User: The target is a DUF4192 family protein from Streptomyces.

Target sequence: MTIEVEARMRLIDVEIDRYDWSTFECGCGKTAAHLADDLRLLAEAQSREGARALRIDDHALIQSFPQEPAVPVAAVLMAALSGDLAVGARVVCLDLLLRLVDTDDEDSAETCQSIARQGLWGLYRDLWSNTHPDLVIYAYLVLRVIETDEERLRTYRDSGRIQLPDHLAD

Starting minibinder, 86 residues: MDEKLAKKIKRLKRRADYDIFRVLELRKGKKVEDYEVEVTDDVDDDDSLTMTLKVTYDEDDDELVIKAKITDSDGEVIDEKEVVAN

Predicted complex (target, then binder):
């Protein structure tokens, strides 16, 4: 008898499988075929260090310029963020999402922002989280880019519940 | 003001805020060495914006001083921030 819950398919698994990753040119100079497995490992990471060691950002971006898998990666990140993640993995997902929504290519950035907006209230949930201060900060940084209702974000920021570093206070 | 220029200033401000936070994140676990980074964004053929991030470790006070500055092509300061962290 196995004690693992092997039959449960995660949202991230479904979203990953929506794409043929071998059709994307990766920042590494090869196809992005490896990203399918790396994104699954990201969702399973138990620490920030372990999640960052996957270097998914190096394949989706060169500096601030998006590579072909950038938009699919943003979609997968939103699926991952809607599920259960260890705090460190969640921080890395938000960090990578932030970089994808604010790239040097306007069309790619706008598409990624549209994807992130479909999960707006998940981002506000992370903003409202008490689990880790860095999680709150990364969620705020993403919301500053993608939230179109500036008054809403200002109201949540100024509520007195969240704490941000001084340089982020307007 | 040119809407394109305002948009690029806002993006560089976001970049500066992010870079400051990443330095603060590194500080929590490690000694951070002095360094400086410049990011230049061309607005059009004759105009550019530059964000400079300078990180200095004050050994006597065990403090990080992080300065971010945005300047235009004439050297005029558009925005600046300073953060001191222990």

How does this design sit?

Reply: All structures and binding effects here are computed predictions, not measurements. The binder lays its first helix across the target. Binder Lys10 pairs with target Glu150, Arg11 with target Asp102 and Asp104, and Arg14 with target Asp102. Midway along, binder Asp17, Tyr18, Ile20 and Phe21 pack against the surface, followed by salt bridges from Arg22, Glu25 and Lys28. From the fourth strand, binder Lys81 and Val83 reach target His167.

User: What does Asp17Arg/Ile20Val/Glu25Gln do to the binder?

Reply: It is predicted to impair binding severely, and no reliable pose emerges. Originally, Asp17 pairs with target Arg144, Ile20 rests on target His167, and Glu25 pairs with target Arg48 and Arg52. Reversing one negative charge and removing another plausibly suits these arginines poorly.

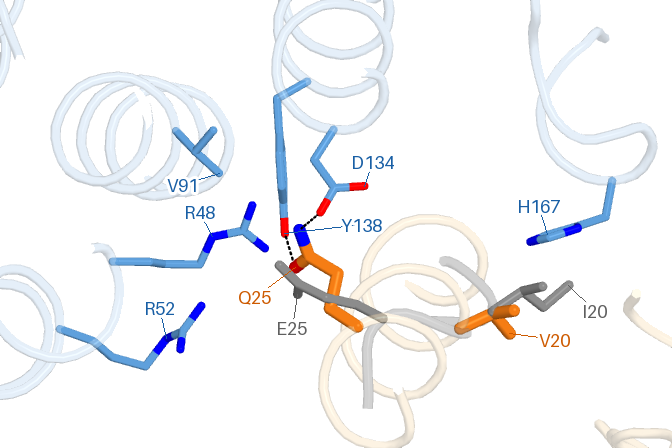
Glu25Gln and Ile20Val, with old side chains gray, new ones orange, and target residues including Arg48, Arg52 and His167 blue. Only one of the repeated predictions is pictured each time, with dashes for its possible hydrogen bonds; only those that persist from model to model count as bonds in the text.

User: And Ile20Val/Phe21Tyr?

Reply: This design is a poorer predicted binder than the start. Val20 still meets target His167. Tyr21 keeps the packing against target Ile137 and Tyr138 and now hydrogen-bonds to target Asp134. These contacts leave the decline unexplained.

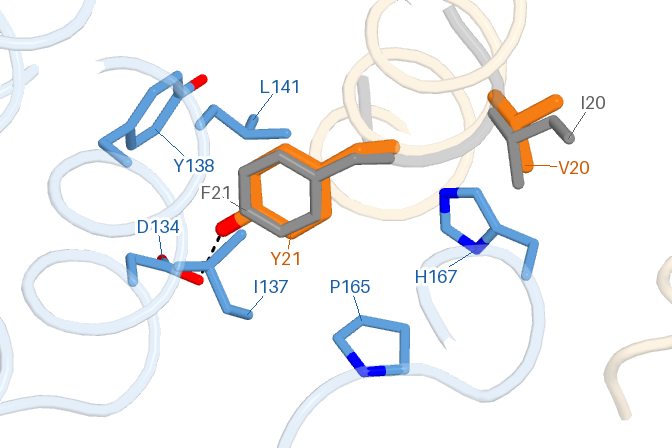
Phe21Tyr and Ile20Val beside target Asp134, Ile137, Tyr138 and His167.

User: What about Arg15Leu/Phe21Val?

Reply: The modelled interaction gets stronger, making this the running best. Arg15 only grazes target Ser64, and Leu15 has no lasting partner. Val21 gives up target Asp134 but keeps Ile137 and Tyr138, while binder Tyr18 and Glu25 gain packing against that tyrosine. A smaller side chain may let its neighbours settle closer, though neither replacement is tested alone.

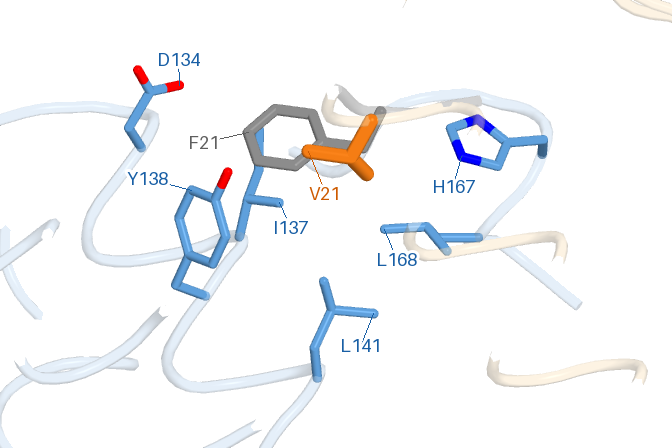
Phe21Val with target Asp134, Ile137 and Tyr138.

User: Building on that, Lys8Phe/Lys81Phe?

Reply: It is far inferior by the score and cannot be placed reliably. Helix residue Lys8 has no stable contact beforehand, whereas strand residue Lys81 hydrogen-bonds to the backbone of target His167. A phenylalanine side chain cannot make that bond, which may contribute.

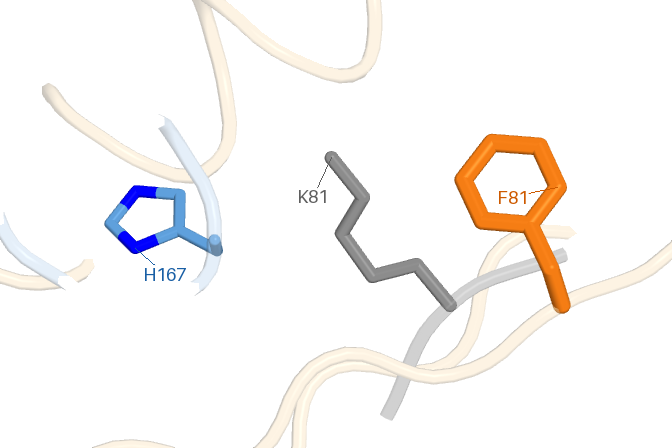
Lys81Phe near target His167, with the variant overlaid on the earlier pose.

User: How does Ile20Thr/Arg22Leu/Asp41Ser fare?

Reply: The modelled interaction gets weaker. Thr20 keeps contact with target His167, and Ser41, in the first strand, gains a hydrogen bond to target Asp104. Leu22 removes a positive charge near target Arg52, but also the salt bridge to target Asp95. Binder Lys10 and Arg11 lose bridges too, and the losses may outweigh the gains.

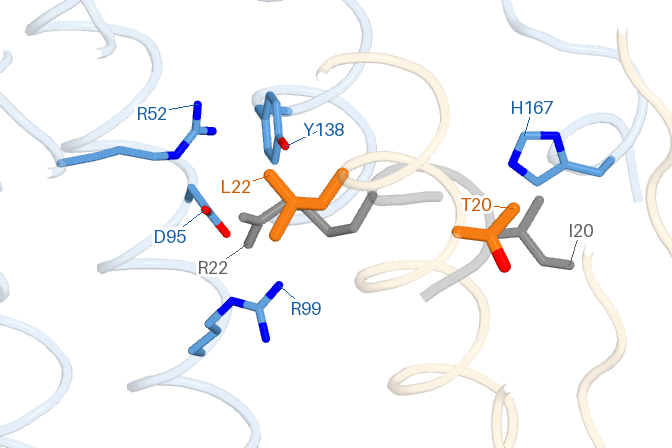
Arg22Leu and Ile20Thr with target Arg52, Asp95 and His167.

User: What happens with Arg11Phe/Arg22Lys?

Reply: It is a much poorer predicted binder. Phe11 lies against target Ser64 instead of pairing with target Asp102 and Asp104. Lys22 loses the bridge to target Asp95 yet remains near positive target Arg52, perhaps keeping the repulsion without the attraction.

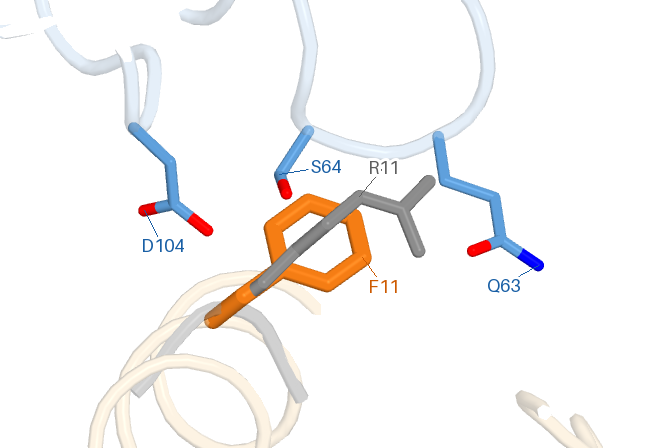
Arg11Phe near target Gln63, Ser64 and Asp104, with the old binder overlaid on the new pose.

User: And Arg14His/Glu25Leu/Lys81Asn?

Reply: These replacements are predicted to impair binding greatly. His14 trades a salt bridge with target Asp102 for a hydrogen bond to target Arg144, and Asn81 only brushes target His167. Leu25 still packs against target Tyr138, but loses the hydrogen bond to it and the bridges to target Arg48 and Arg52. Lost charge pairing is a likely cost.

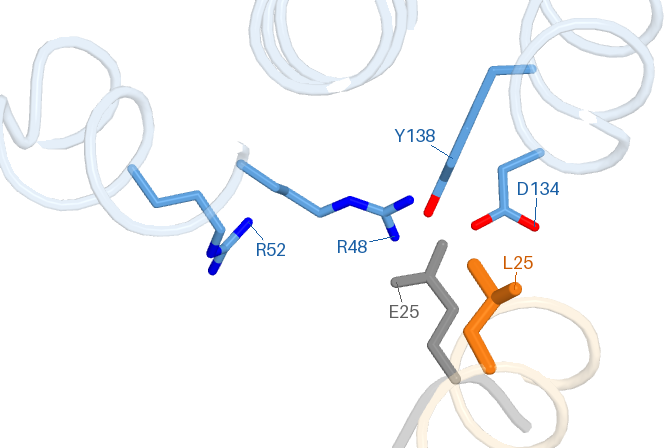
Glu25Leu among target Arg48, Arg52, Asp134 and Tyr138.

User: What about Lys7Arg/Lys30Gly/Asp41Ser?

Reply: This design is superior by the score and becomes the running best. Unlike the lysine, Arg7 forms a salt bridge with target Glu106, possibly through its broader charged group. Loop position 30 still has no target partner, and Ser41 skims target Asp104. Binder Arg11 gains a hydrogen bond to target Ser64 but loses its bridge to target Asp102, and bridges to target Glu150 and Arg52 also disappear. No single replacement can take the credit.

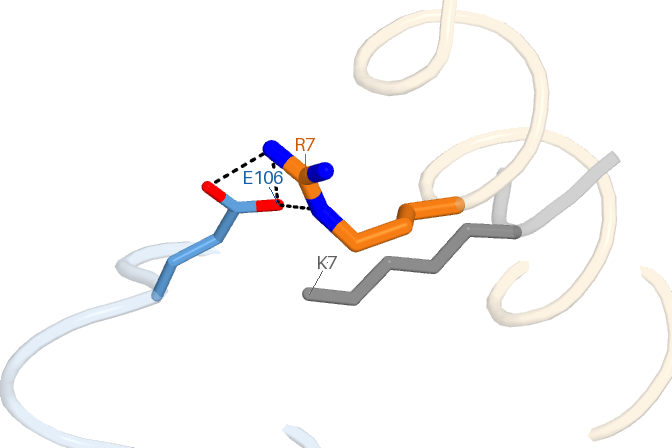
Lys7Arg beside target Glu106.

User: From there, Ala6Gln/Arg11Phe/Asp46Lys?

Reply: Predicted binding is about unchanged, so the running best stands. Binder positions 6 and 46 have no stable contacts before or after. Phe11 loses arginine's polar bonds but lies along target Asp102, Thr103 and Asp104, while binder Glu25 regains target Arg52. These contacts may compensate, so Arg11 appears replaceable in this setting.

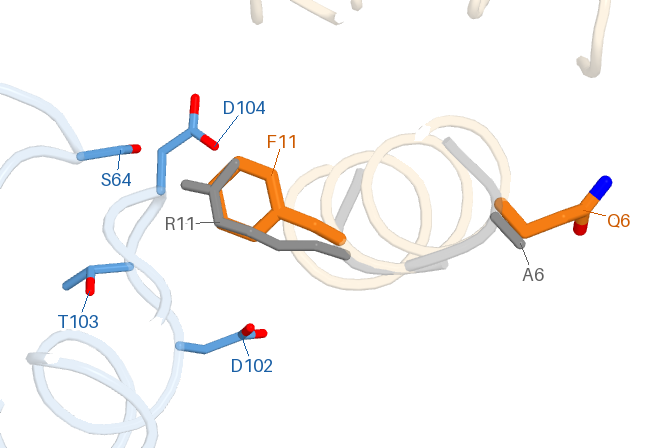
Arg11Phe and Ala6Gln with target Ser64, Asp102, Thr103 and Asp104.

User: How about Arg7Met/Lys8Gln/Leu24Phe?

Reply: It is a poorer predicted binder. Phe24 packs against target Pro165 and His167, which leucine hardly reaches. However, the bridges from Arg7 to target Glu106 and from Lys8 to target Asp104 both vanish, suggesting that this acidic patch favors positive partners.

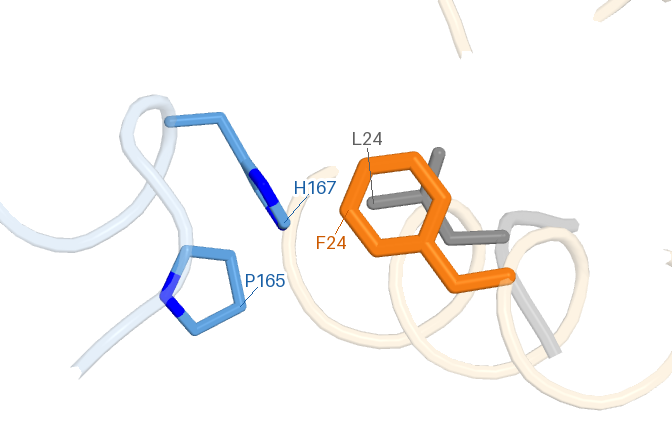
Leu24Phe beside target Pro165 and His167.

User: And Glu63Ile/Asp79Ala?

Reply: The design is level by the score and is not carried forward. These positions, in the binder's third and fourth strands, make no lasting target contact in either form.

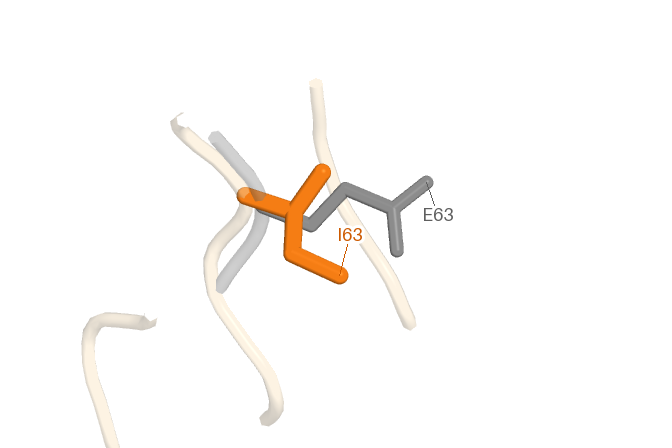
Glu63Ile, with no target residue near enough to draw.

User: What does Lys8Arg/Tyr18Leu do?

Reply: The modelled interaction weakens. Arg8 only grazes target Asp104, losing the salt bridge. Tyr18 hydrogen-bonds to target Asp95 and packs against it and target Leu98, Arg99 and Tyr138, whereas Leu18 retains only Leu98. This partly polar site probably suits a broad ring bearing a hydroxyl.

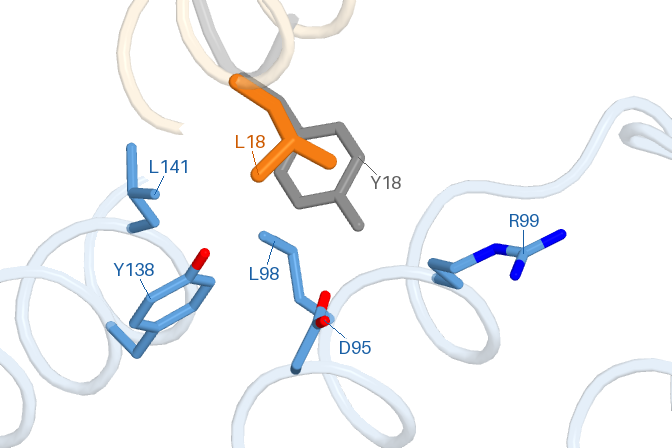
Tyr18Leu among target Asp95, Leu98, Arg99 and Tyr138.

User: And Val21Gln/Glu25Met?

Reply: This pair is predicted to impair binding. Gln21 keeps target Ile137, leaves target Tyr138 and hydrogen-bonds to target His167, which binder Asp17 lets go. Met25 packs against target Arg48 and Tyr138 without glutamate's salt bridge or hydrogen bond. Packing alone may be an inadequate substitute.

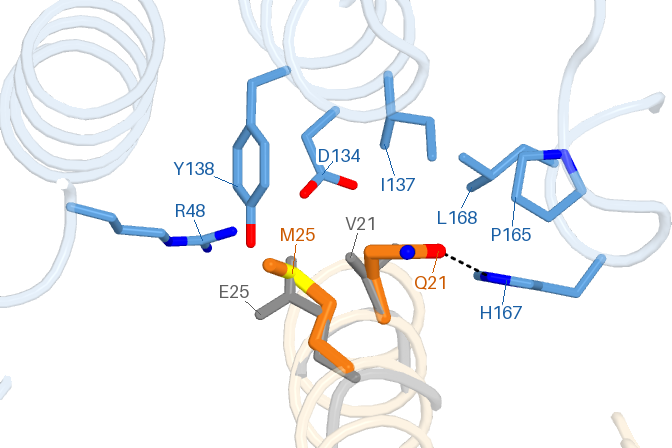
Val21Gln and Glu25Met with target Arg48, Ile137, Tyr138 and His167.

User: What about Leu15Asn/Asp17Ser/Glu25Asp?

Reply: It is far inferior by the score, with no dependable pose to inspect. Leu15 has no stable contact to lose. Serine lacks the charge that pairs Asp17 with target Arg144, and the shorter Asp25 might struggle to reach target Arg48 and Tyr138.

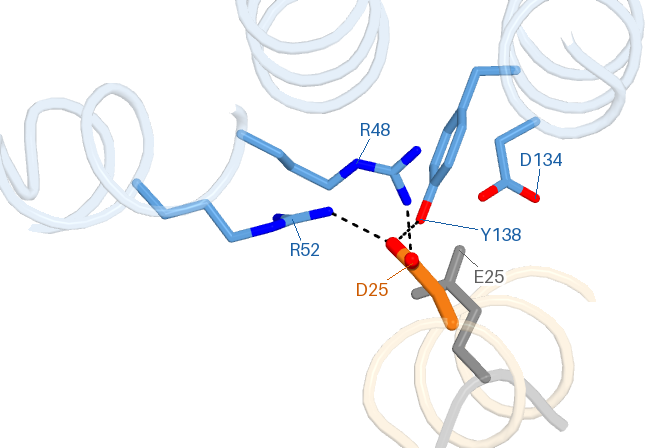
Glu25Asp with target Arg48, Arg52, Asp134 and Tyr138.

User: How does Arg11Tyr/Asp17His/Tyr18Arg fare?

Reply: The modelled interaction gets much weaker, and the binder's placement is uncertain. The replacements remove the charges that pair with target Asp104 and Arg144, along with the ring resting on target Leu98. Arg18 might also be repelled by target Arg99.

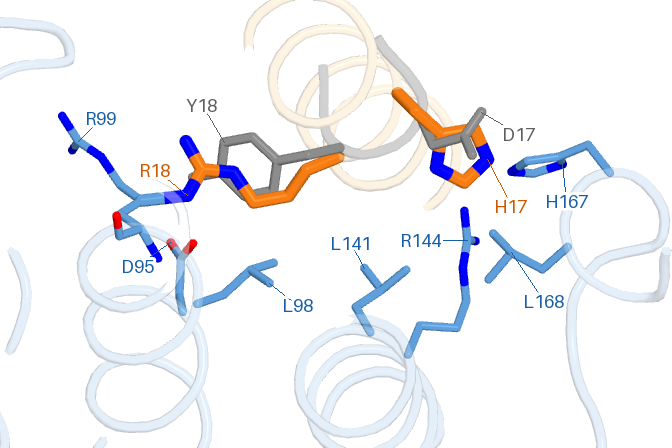
Tyr18Arg and Asp17His with target Asp95, Arg99, Arg144 and His167.

User: And Arg7Ile/Tyr18Lys/Leu24Arg?

Reply: It is a poorer predicted binder than the running best. Arg24 packs against target Pro165, but Ile7 loses the bridge to target Glu106. Of tyrosine's partners, Lys18 keeps only target Leu98. This echoes Leu18 and again suggests that the ring matters.

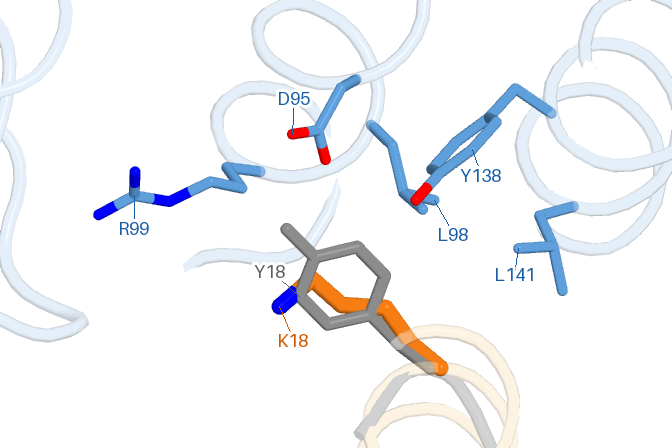
Tyr18Lys among target Asp95, Leu98, Arg99 and Tyr138.

User: Which design is best overall, and what does this target want?

Reply: The best carries Lys7Arg/Arg15Leu/Phe21Val/Lys30Gly/Asp41Ser and is a better predicted binder than the start, with a confidently modelled interface.

Final sequence: MDEKLARKIKRLKRLADYDIVRVLELRKGGKVEDYEVEVTSDVDDDDSLTMTLKVTYDEDDDELVIKAKITDSDGEVIDEKEVVAN

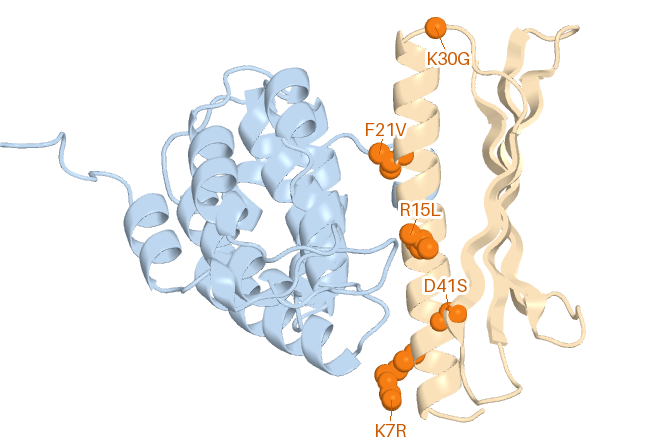
The final complex, with the target pale blue, the binder pale orange and side chains that differ from the start as orange spheres.

The predictions favor a helix whose charges complement the target's. Positive binder residues at 7, 8, 11 and 14 face target Asp102, Asp104 and Glu106, although one design tolerates Phe11. In the middle, they favor Asp17 for target Arg144, Tyr18 for the site around target Asp95, and Arg22 to pair with that aspartate. Nonpolar Ile20 and Val83 cover target His167, compact Val21 fits target Ile137 and Tyr138, and Glu25 engages target Arg48 and Tyr138.

The predictions argue against replacing binder Asp17, Tyr18, Ile20, Arg22 or Glu25, putting polar groups at 21, or removing the positive charge at 7. Because every design combines replacements, these preferences remain inferences.